Q: A lysine on one of the target's helices lies against the nanobody's CDR2 loop. The target is an FeS cluster biogenesis domain-containing protein from Paenibacillus, with this sequence: MQITYTEAAQTEISKVIGEHQAELKLVFDAEGCGCSVSGVPTLWVVNERHPEDLTADSEPRDTLYEKKHEVFFDDLMNIDWNPAKRAFSLTSSGQIFNNMMSLIDKRT

The starting nanobody is: EVQLLESGGGEVQPGGSLRLSCAASGFTVGSRWMSWYRQAPGKQREWVSEIFANGDTGYAESVKGRFTISRDNAKNTLYLQMSSLRAEDTAVYYCAKILIYSPDGEADHWGQGTLVTVKP

Predicted complex (target, then binder):
Amino acid sequence: MQITYTEAAQTEISKVIGEHQAELKLVFDAEGCGCSVSGVPTLWVVNERHPEDLTADSEPRDTLYEKKHEVFFDDLMNIDWNPAKRAFSLTSSGQIFNNMMSLIDKRT
Amino acid sequence: EVQLLESGGGEVQPGGSLRLSCAASGFTVGSRWMSWYRQAPGKQREWVSEIFANGDTGYAESVKGRFTISRDNAKNTLYLQMSSLRAEDTAVYYCAKILIYSPDGEADHWGQGTLVTVKP
Repeated sequence: MQITYTEAAQTEISKVIGEHQAELKLVFDAEGCGCSVSGVPTLWVVNERHPEDLTADSEPRDTLYEKKHEVFFDDLMNIDWNPAKRAFSLTSSGQIFNNMMSLIDKRT
Repeated sequence: EVQLLESGGGEVQPGGSLRLSCAASGFTVGSRWMSWYRQAPGKQREWVSEIFANGDTGYAESVKGRFTISRDNAKNTLYLQMSSLRAEDTAVYYCAKILIYSPDGEADHWGQGTLVTVKP
């Protein structure tokens, strides 16, 4: 899995992360967090990797994901920022996975 | 446990100034996305200002040039310096820790608020 972050997306993510240690994780399940949407992609900022997390190739840092979610994504994806919606998008050449994707800071 | 405690509100004449404080515990203010909101009587709560973890700031158009958000990481405190106050600035002011970067922004914690009254 390879993910391209546009320059606009990288800028917005860096505002949230700051200079602290962080990992990015692409998740597909909102169960247990109180979120009402099941099965939508969401981007998390987390403190650490879990041993079962897989790594997508992306810049400036790798993007974590879970193997069970891989079936819902493509091998090549793009994350962009839409300033009018104040939201991210996750797309591939043939699909839109989420055009209103949230970034959630899960760091403790 | 995350807690946010606002202070510094009060009565002020038009054109006056106040500095609001938001003392935080349970997390480091300088490492998180923080905002100020306000709610006037009978109105919906509105966004006023924000500061991101990297230090970038934003302001609502209605307060731009008059209000300044800042933080003191040694005191773990968020500030809102308000100047050139107007009657329409009368509201309860809340600080918030923002969890979700989304179209509406979702705070995971709010303070109790501090009342600012600008007397005509």

How do they meet?

A: Every structure and binding outcome here is a computed prediction, not a measurement. Numbering each chain sequentially, that lysine is target K15, met by binder F52, A53 and N54. CDR1 reaches target H20, R107 and T108, while CDR3 follows the target strand from L103 to D105. Each round mutates the parent sequence, the best design so far.

Q: What's the verdict on binder L99->P, in CDR3?

A: Unfavourable, with far weaker predicted binding. L99 rests against target I104 and shares a backbone hydrogen bond with D105, whereas the variant has no reliable pose. Proline lacks an amide hydrogen and restricts the backbone, which probably spoils that pairing.

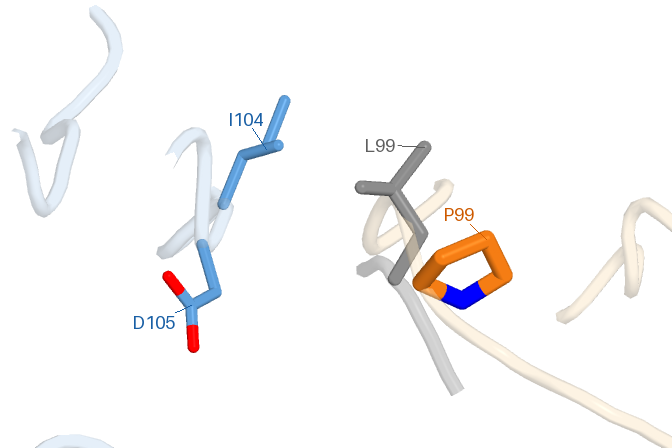
L99->P by target I104 and D105, with the old side chain gray, the new one orange and target residues blue. Only one of the repeated predictions is pictured each time, with dashes for its possible hydrogen bonds; some don't hold up in repeat predictions, and the text doesn't count them.

Q: Say what binder N54->Q, in CDR2, does to the interaction.

A: It loosens the modelled interaction. Glutamine keeps asparagine's packing and backbone bond with target K15, adding contact with S14 and another hydrogen bond to the K15 backbone. These contacts don't explain the decline.

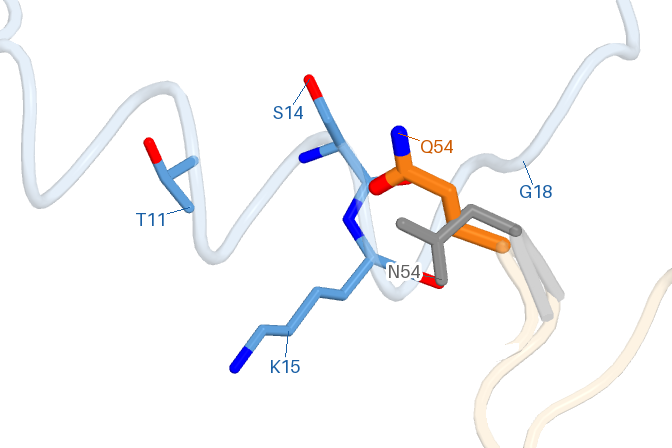
N54->Q with target T11, S14, K15 and G18.

Q: Briefly: binder R32->Q, in CDR1, and binding?

A: Impairs it, in the prediction. R32 lies along target R107 despite their like charges, and hydrogen-bonds to the backbone of R107 and T108. Glutamine leaves the pose uncertain, perhaps because it lacks arginine's reach and charge.

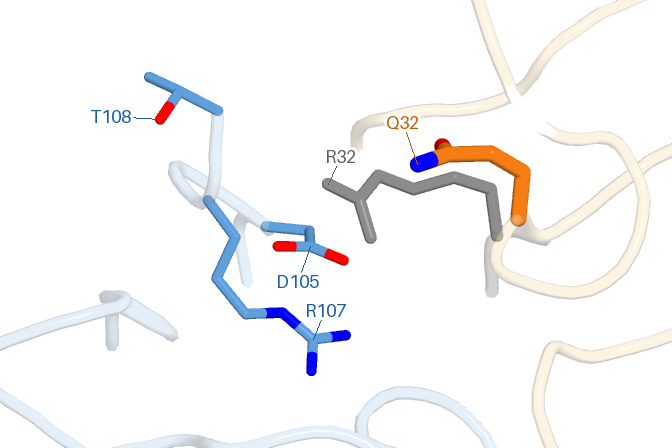
R32->Q with target D105, R107 and T108.

Q: Do binder R32->P and, in CDR3, P103->R together disrupt association?

A: Yes, predicted association is weaker. In the parent sequence, R32 holds the target's tail and P103 sits against target A87 and M100. The variant cannot be placed with confidence, and neither mutation can be blamed alone.

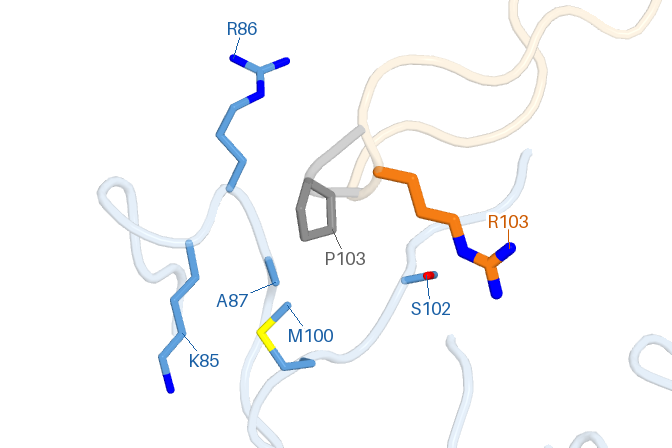
P103->R with target R86, A87 and M100.

Q: What's the verdict on binder F52->E?

A: Unfavourable: computed binding is much weaker. The phenylalanine ring leans on target K15. Glutamate might seem a natural partner for lysine, yet no dependable pose emerges. Possibly its charge is partly buried without reaching the lysine's tip.

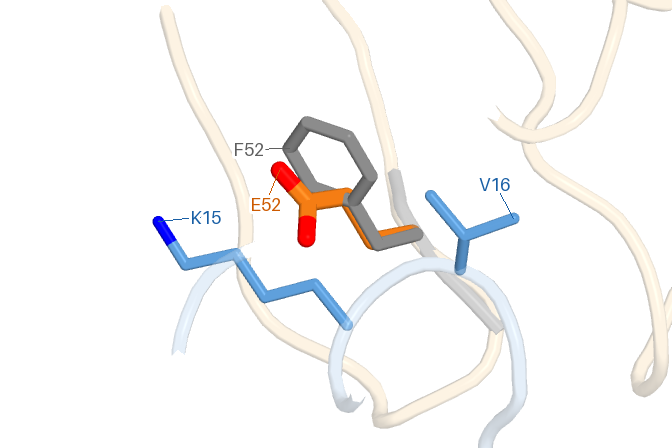
F52->E, laid onto the parent's pose, with target K15 and V16.

Q: Say what binder S102->G with P103->D does to the interaction.

A: Nothing notable; the predicted interaction holds. Binder position 102 only grazes the target either way. D103 gives up proline's packing on target A87 and M100 for a backbone hydrogen bond with R86, perhaps an even trade. The pair is not kept.

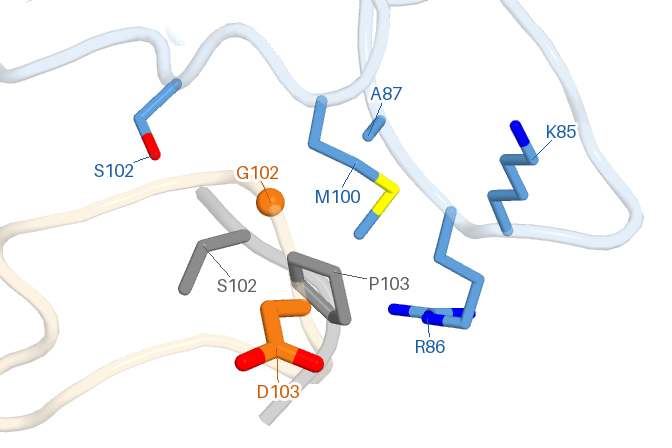
S102->G and P103->D with target R86, A87, M100 and S102.

Q: Briefly: binder Y101->R, in CDR3, and binding?

A: Little predicted effect, so Y101 stays. Tyrosine nestles among target E12, V16, W81, F88 and L103, hydrogen-bonding to E12. Arginine retains the packing on E12 and W81 and the backbone bond to L103. Its salt bridge with E12 may offset the lost packing and the nearby positive charge of target K15.

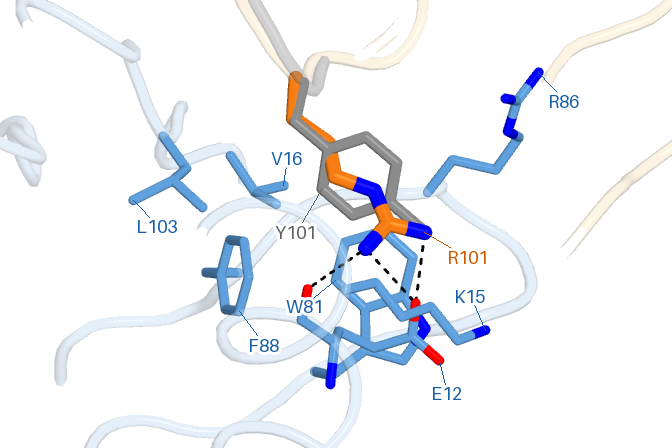
Y101->R with target E12, K15, V16, W81, F88 and L103.

Q: Does binder N54->W disrupt association with the target?

A: Yes, modelled association is severely disrupted. Asparagine fits against target K15, backbone bonded to backbone, while tryptophan yields no trustworthy pose. Its ring is probably too bulky so near the helix.

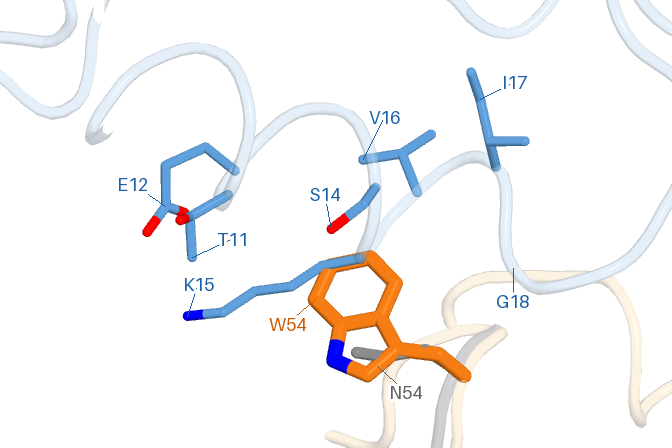
N54->W, laid onto the parent's pose, with target S14, K15 and G18.

Q: What's the verdict on binder L99->D with I100->R, both in CDR3?

A: Favourable: predicted binding improves, and this becomes the parent sequence. D99 loses leucine's packing on target I104 but keeps the backbone bond to D105, and R100 lies against I104 as isoleucine does. Elsewhere, binder R32 gains contact with target D105, binder E50 loses its salt bridge to target R86, and binder Y101 leaves target F88. The contacts give no clear cause, and neither mutation earns the credit alone.

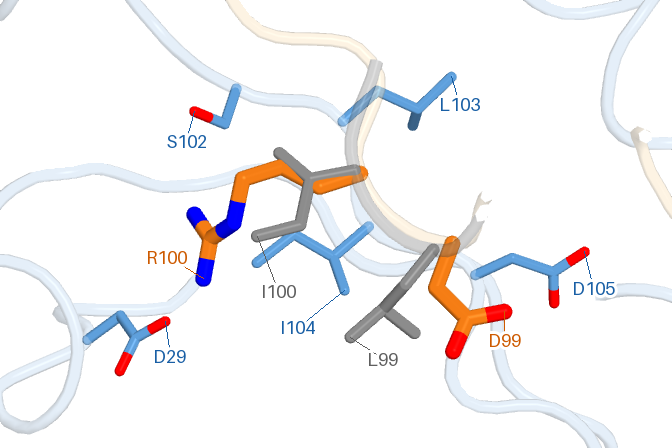
L99->D and I100->R with target D29, I104 and D105.

Q: Say what binder S102->G does to the interaction on its own.

A: It tightens the computed interaction and is carried forward. The serine presses on the target's own S102, while glycine just brushes that residue and target R86. Binder R100 gains a hydrogen bond to target S102, and binder Y101 swaps packing on target L103 for F88. Glycine's flexibility may let its neighbours settle. Its earlier neutral round involves both P103->D and a different parent.

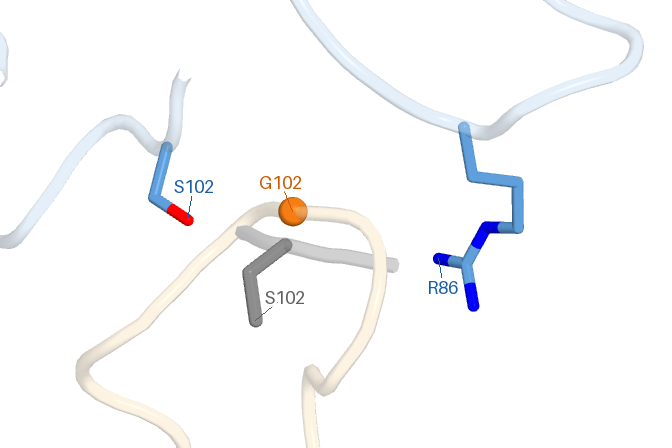
Binder S102->G with target R86 and S102.

Q: Briefly: binder R100->T and binding?

A: No real effect is predicted, and R100 stays. Arginine forms a salt bridge with target D29, hydrogen-bonds to target S102 and touches I104. Threonine keeps only the I104 contact, suggesting those polar links are dispensable.

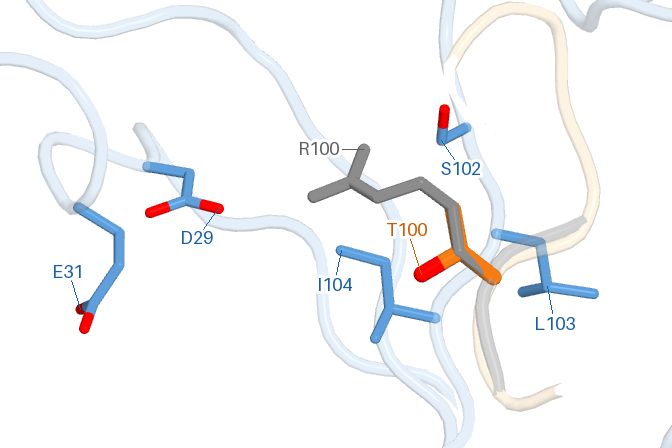
R100->T with target D29, E31, S102 and I104.

Q: Does binder F52->A disrupt association?

A: No, modelled association is about the same, and the mutation is not adopted. Alanine still touches target K15, and binder W33 gains contact with K15 and V16, though binder R100 loses its bond to target S102. W33 may cover for the missing ring, so glutamate's trouble here is more likely its charge.

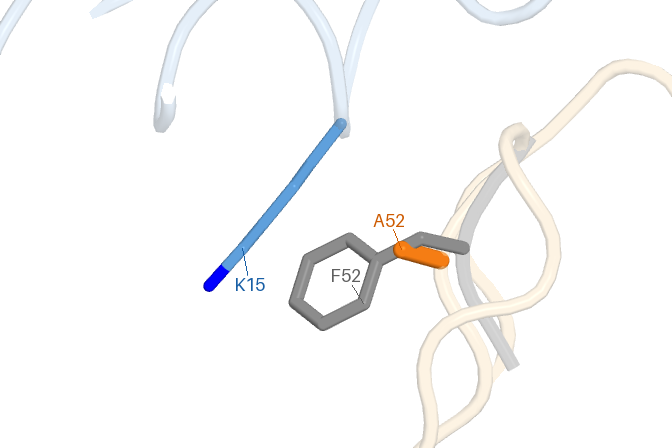
F52->A with target K15.

Q: What's the verdict on binder N54->Y?

A: Unfavourable, with much weaker binding expected. Asparagine's close fit to target K15 gives way to an unresolved pose. As with tryptophan, a large ring seems to lack room.

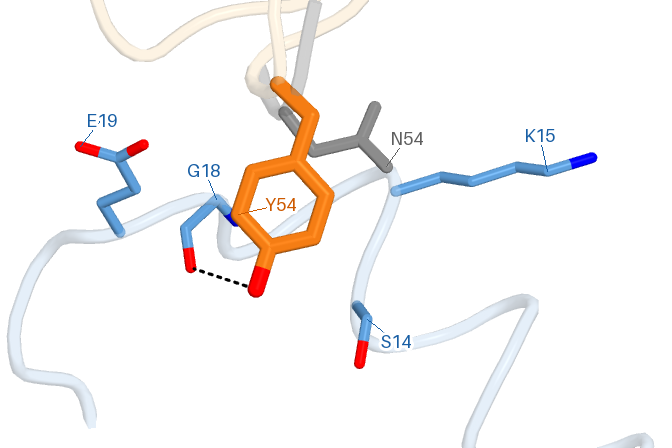
N54->Y with target S14, K15, G18 and E19.

Q: Say what binder I98->F, in CDR3, does to the interaction.

A: It tightens the predicted interaction and joins the parent sequence. Neither residue makes lasting contact with the target, and binder R100 loses its hydrogen bond to target S102, so contacts don't explain the gain. The ring might support the loop from within the nanobody.

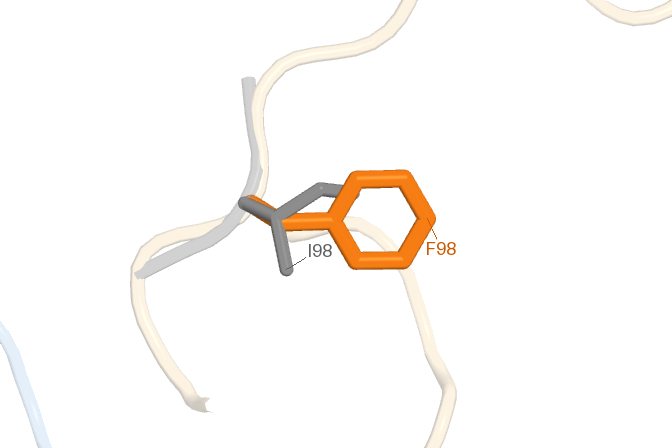
I98->F, with no target residue near enough to draw.

Q: Briefly: binder R32->Y and binding?

A: Impairs it greatly, by prediction. In this parent, R32 makes a salt bridge with target D105 and a hydrogen bond to the R107 backbone, lying against both residues. Tyrosine keeps only the packing on D105, and binder R100 loses a salt bridge it now has with target E31. A neutral ring apparently cannot replace arginine's charged, hydrogen-donating tip.

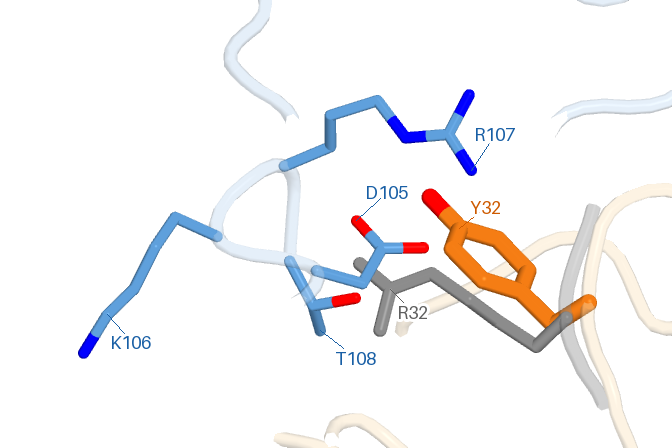
R32->Y with target D105, K106, R107 and T108.

Q: Does binder N54->D disrupt association?

A: No, computed association is essentially unaffected, and N54 stays. Aspartate preserves the packing and backbone bond with target K15 and also touches S14. Binder R100 exchanges its bridge to target E31 for a hydrogen bond to target S102. Aspartate matches asparagine in size, which may be why it is tolerated where the larger replacements are not.

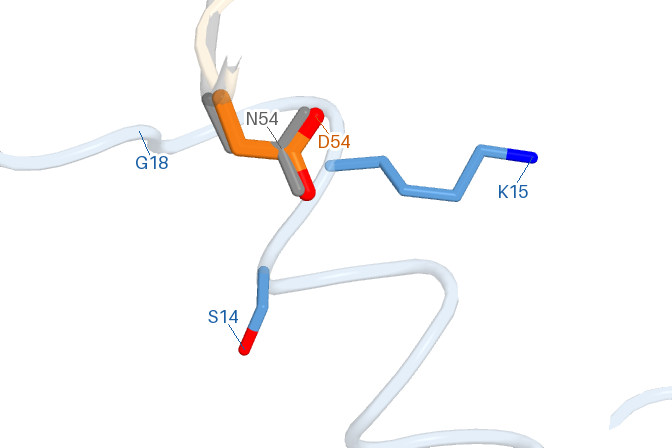
N54->D with target S14, K15 and G18.

Q: Which design comes out best?

A: The one carrying I98->F, L99->D, I100->R and S102->G. It is predicted to bind far better than the start, with a confidently modelled interface. Its sequence is: EVQLLESGGGEVQPGGSLRLSCAASGFTVGSRWMSWYRQAPGKQREWVSEIFANGDTGYAESVKGRFTISRDNAKNTLYLQMSSLRAEDTAVYYCAKFDRYGPDGEADHWGQGTLVTVKP

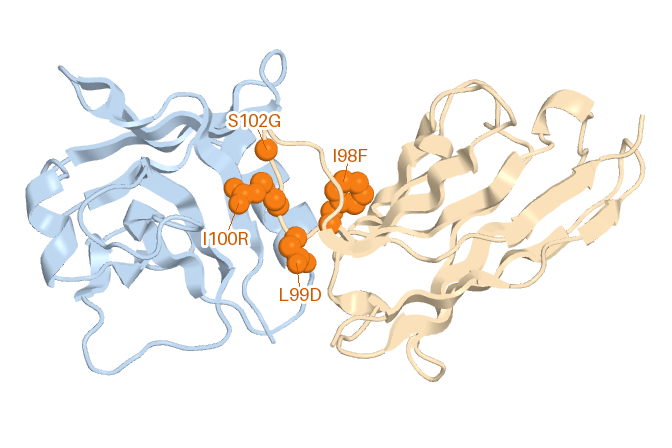
The final complex, with the target pale blue, the binder pale orange and side chains that differ from the start as orange spheres.

Q: What does this target want from a binder?

A: The predictions favour arginine at binder position 32, reaching target D105 and the R107 backbone. Against target K15, they favour backbone bonds from binder positions 53 and 54, a short side chain such as asparagine or aspartate at 54, and a nonpolar one, large or small, at 52.

In CDR3, they favour backbone pairing from positions 99 and 101 to target D105 and L103. Binder D99 and R100 help as a pair, although threonine then serves about as well against target I104. Binder position 101 takes tyrosine or arginine, either of which reaches target E12 and W81. Phenylalanine at 98 and glycine at 102 help with little direct contact, possibly by shaping the loop.

The predictions disfavour proline at binder position 99, glutamate at 52, longer or aromatic side chains at 54, and glutamine or tyrosine at 32.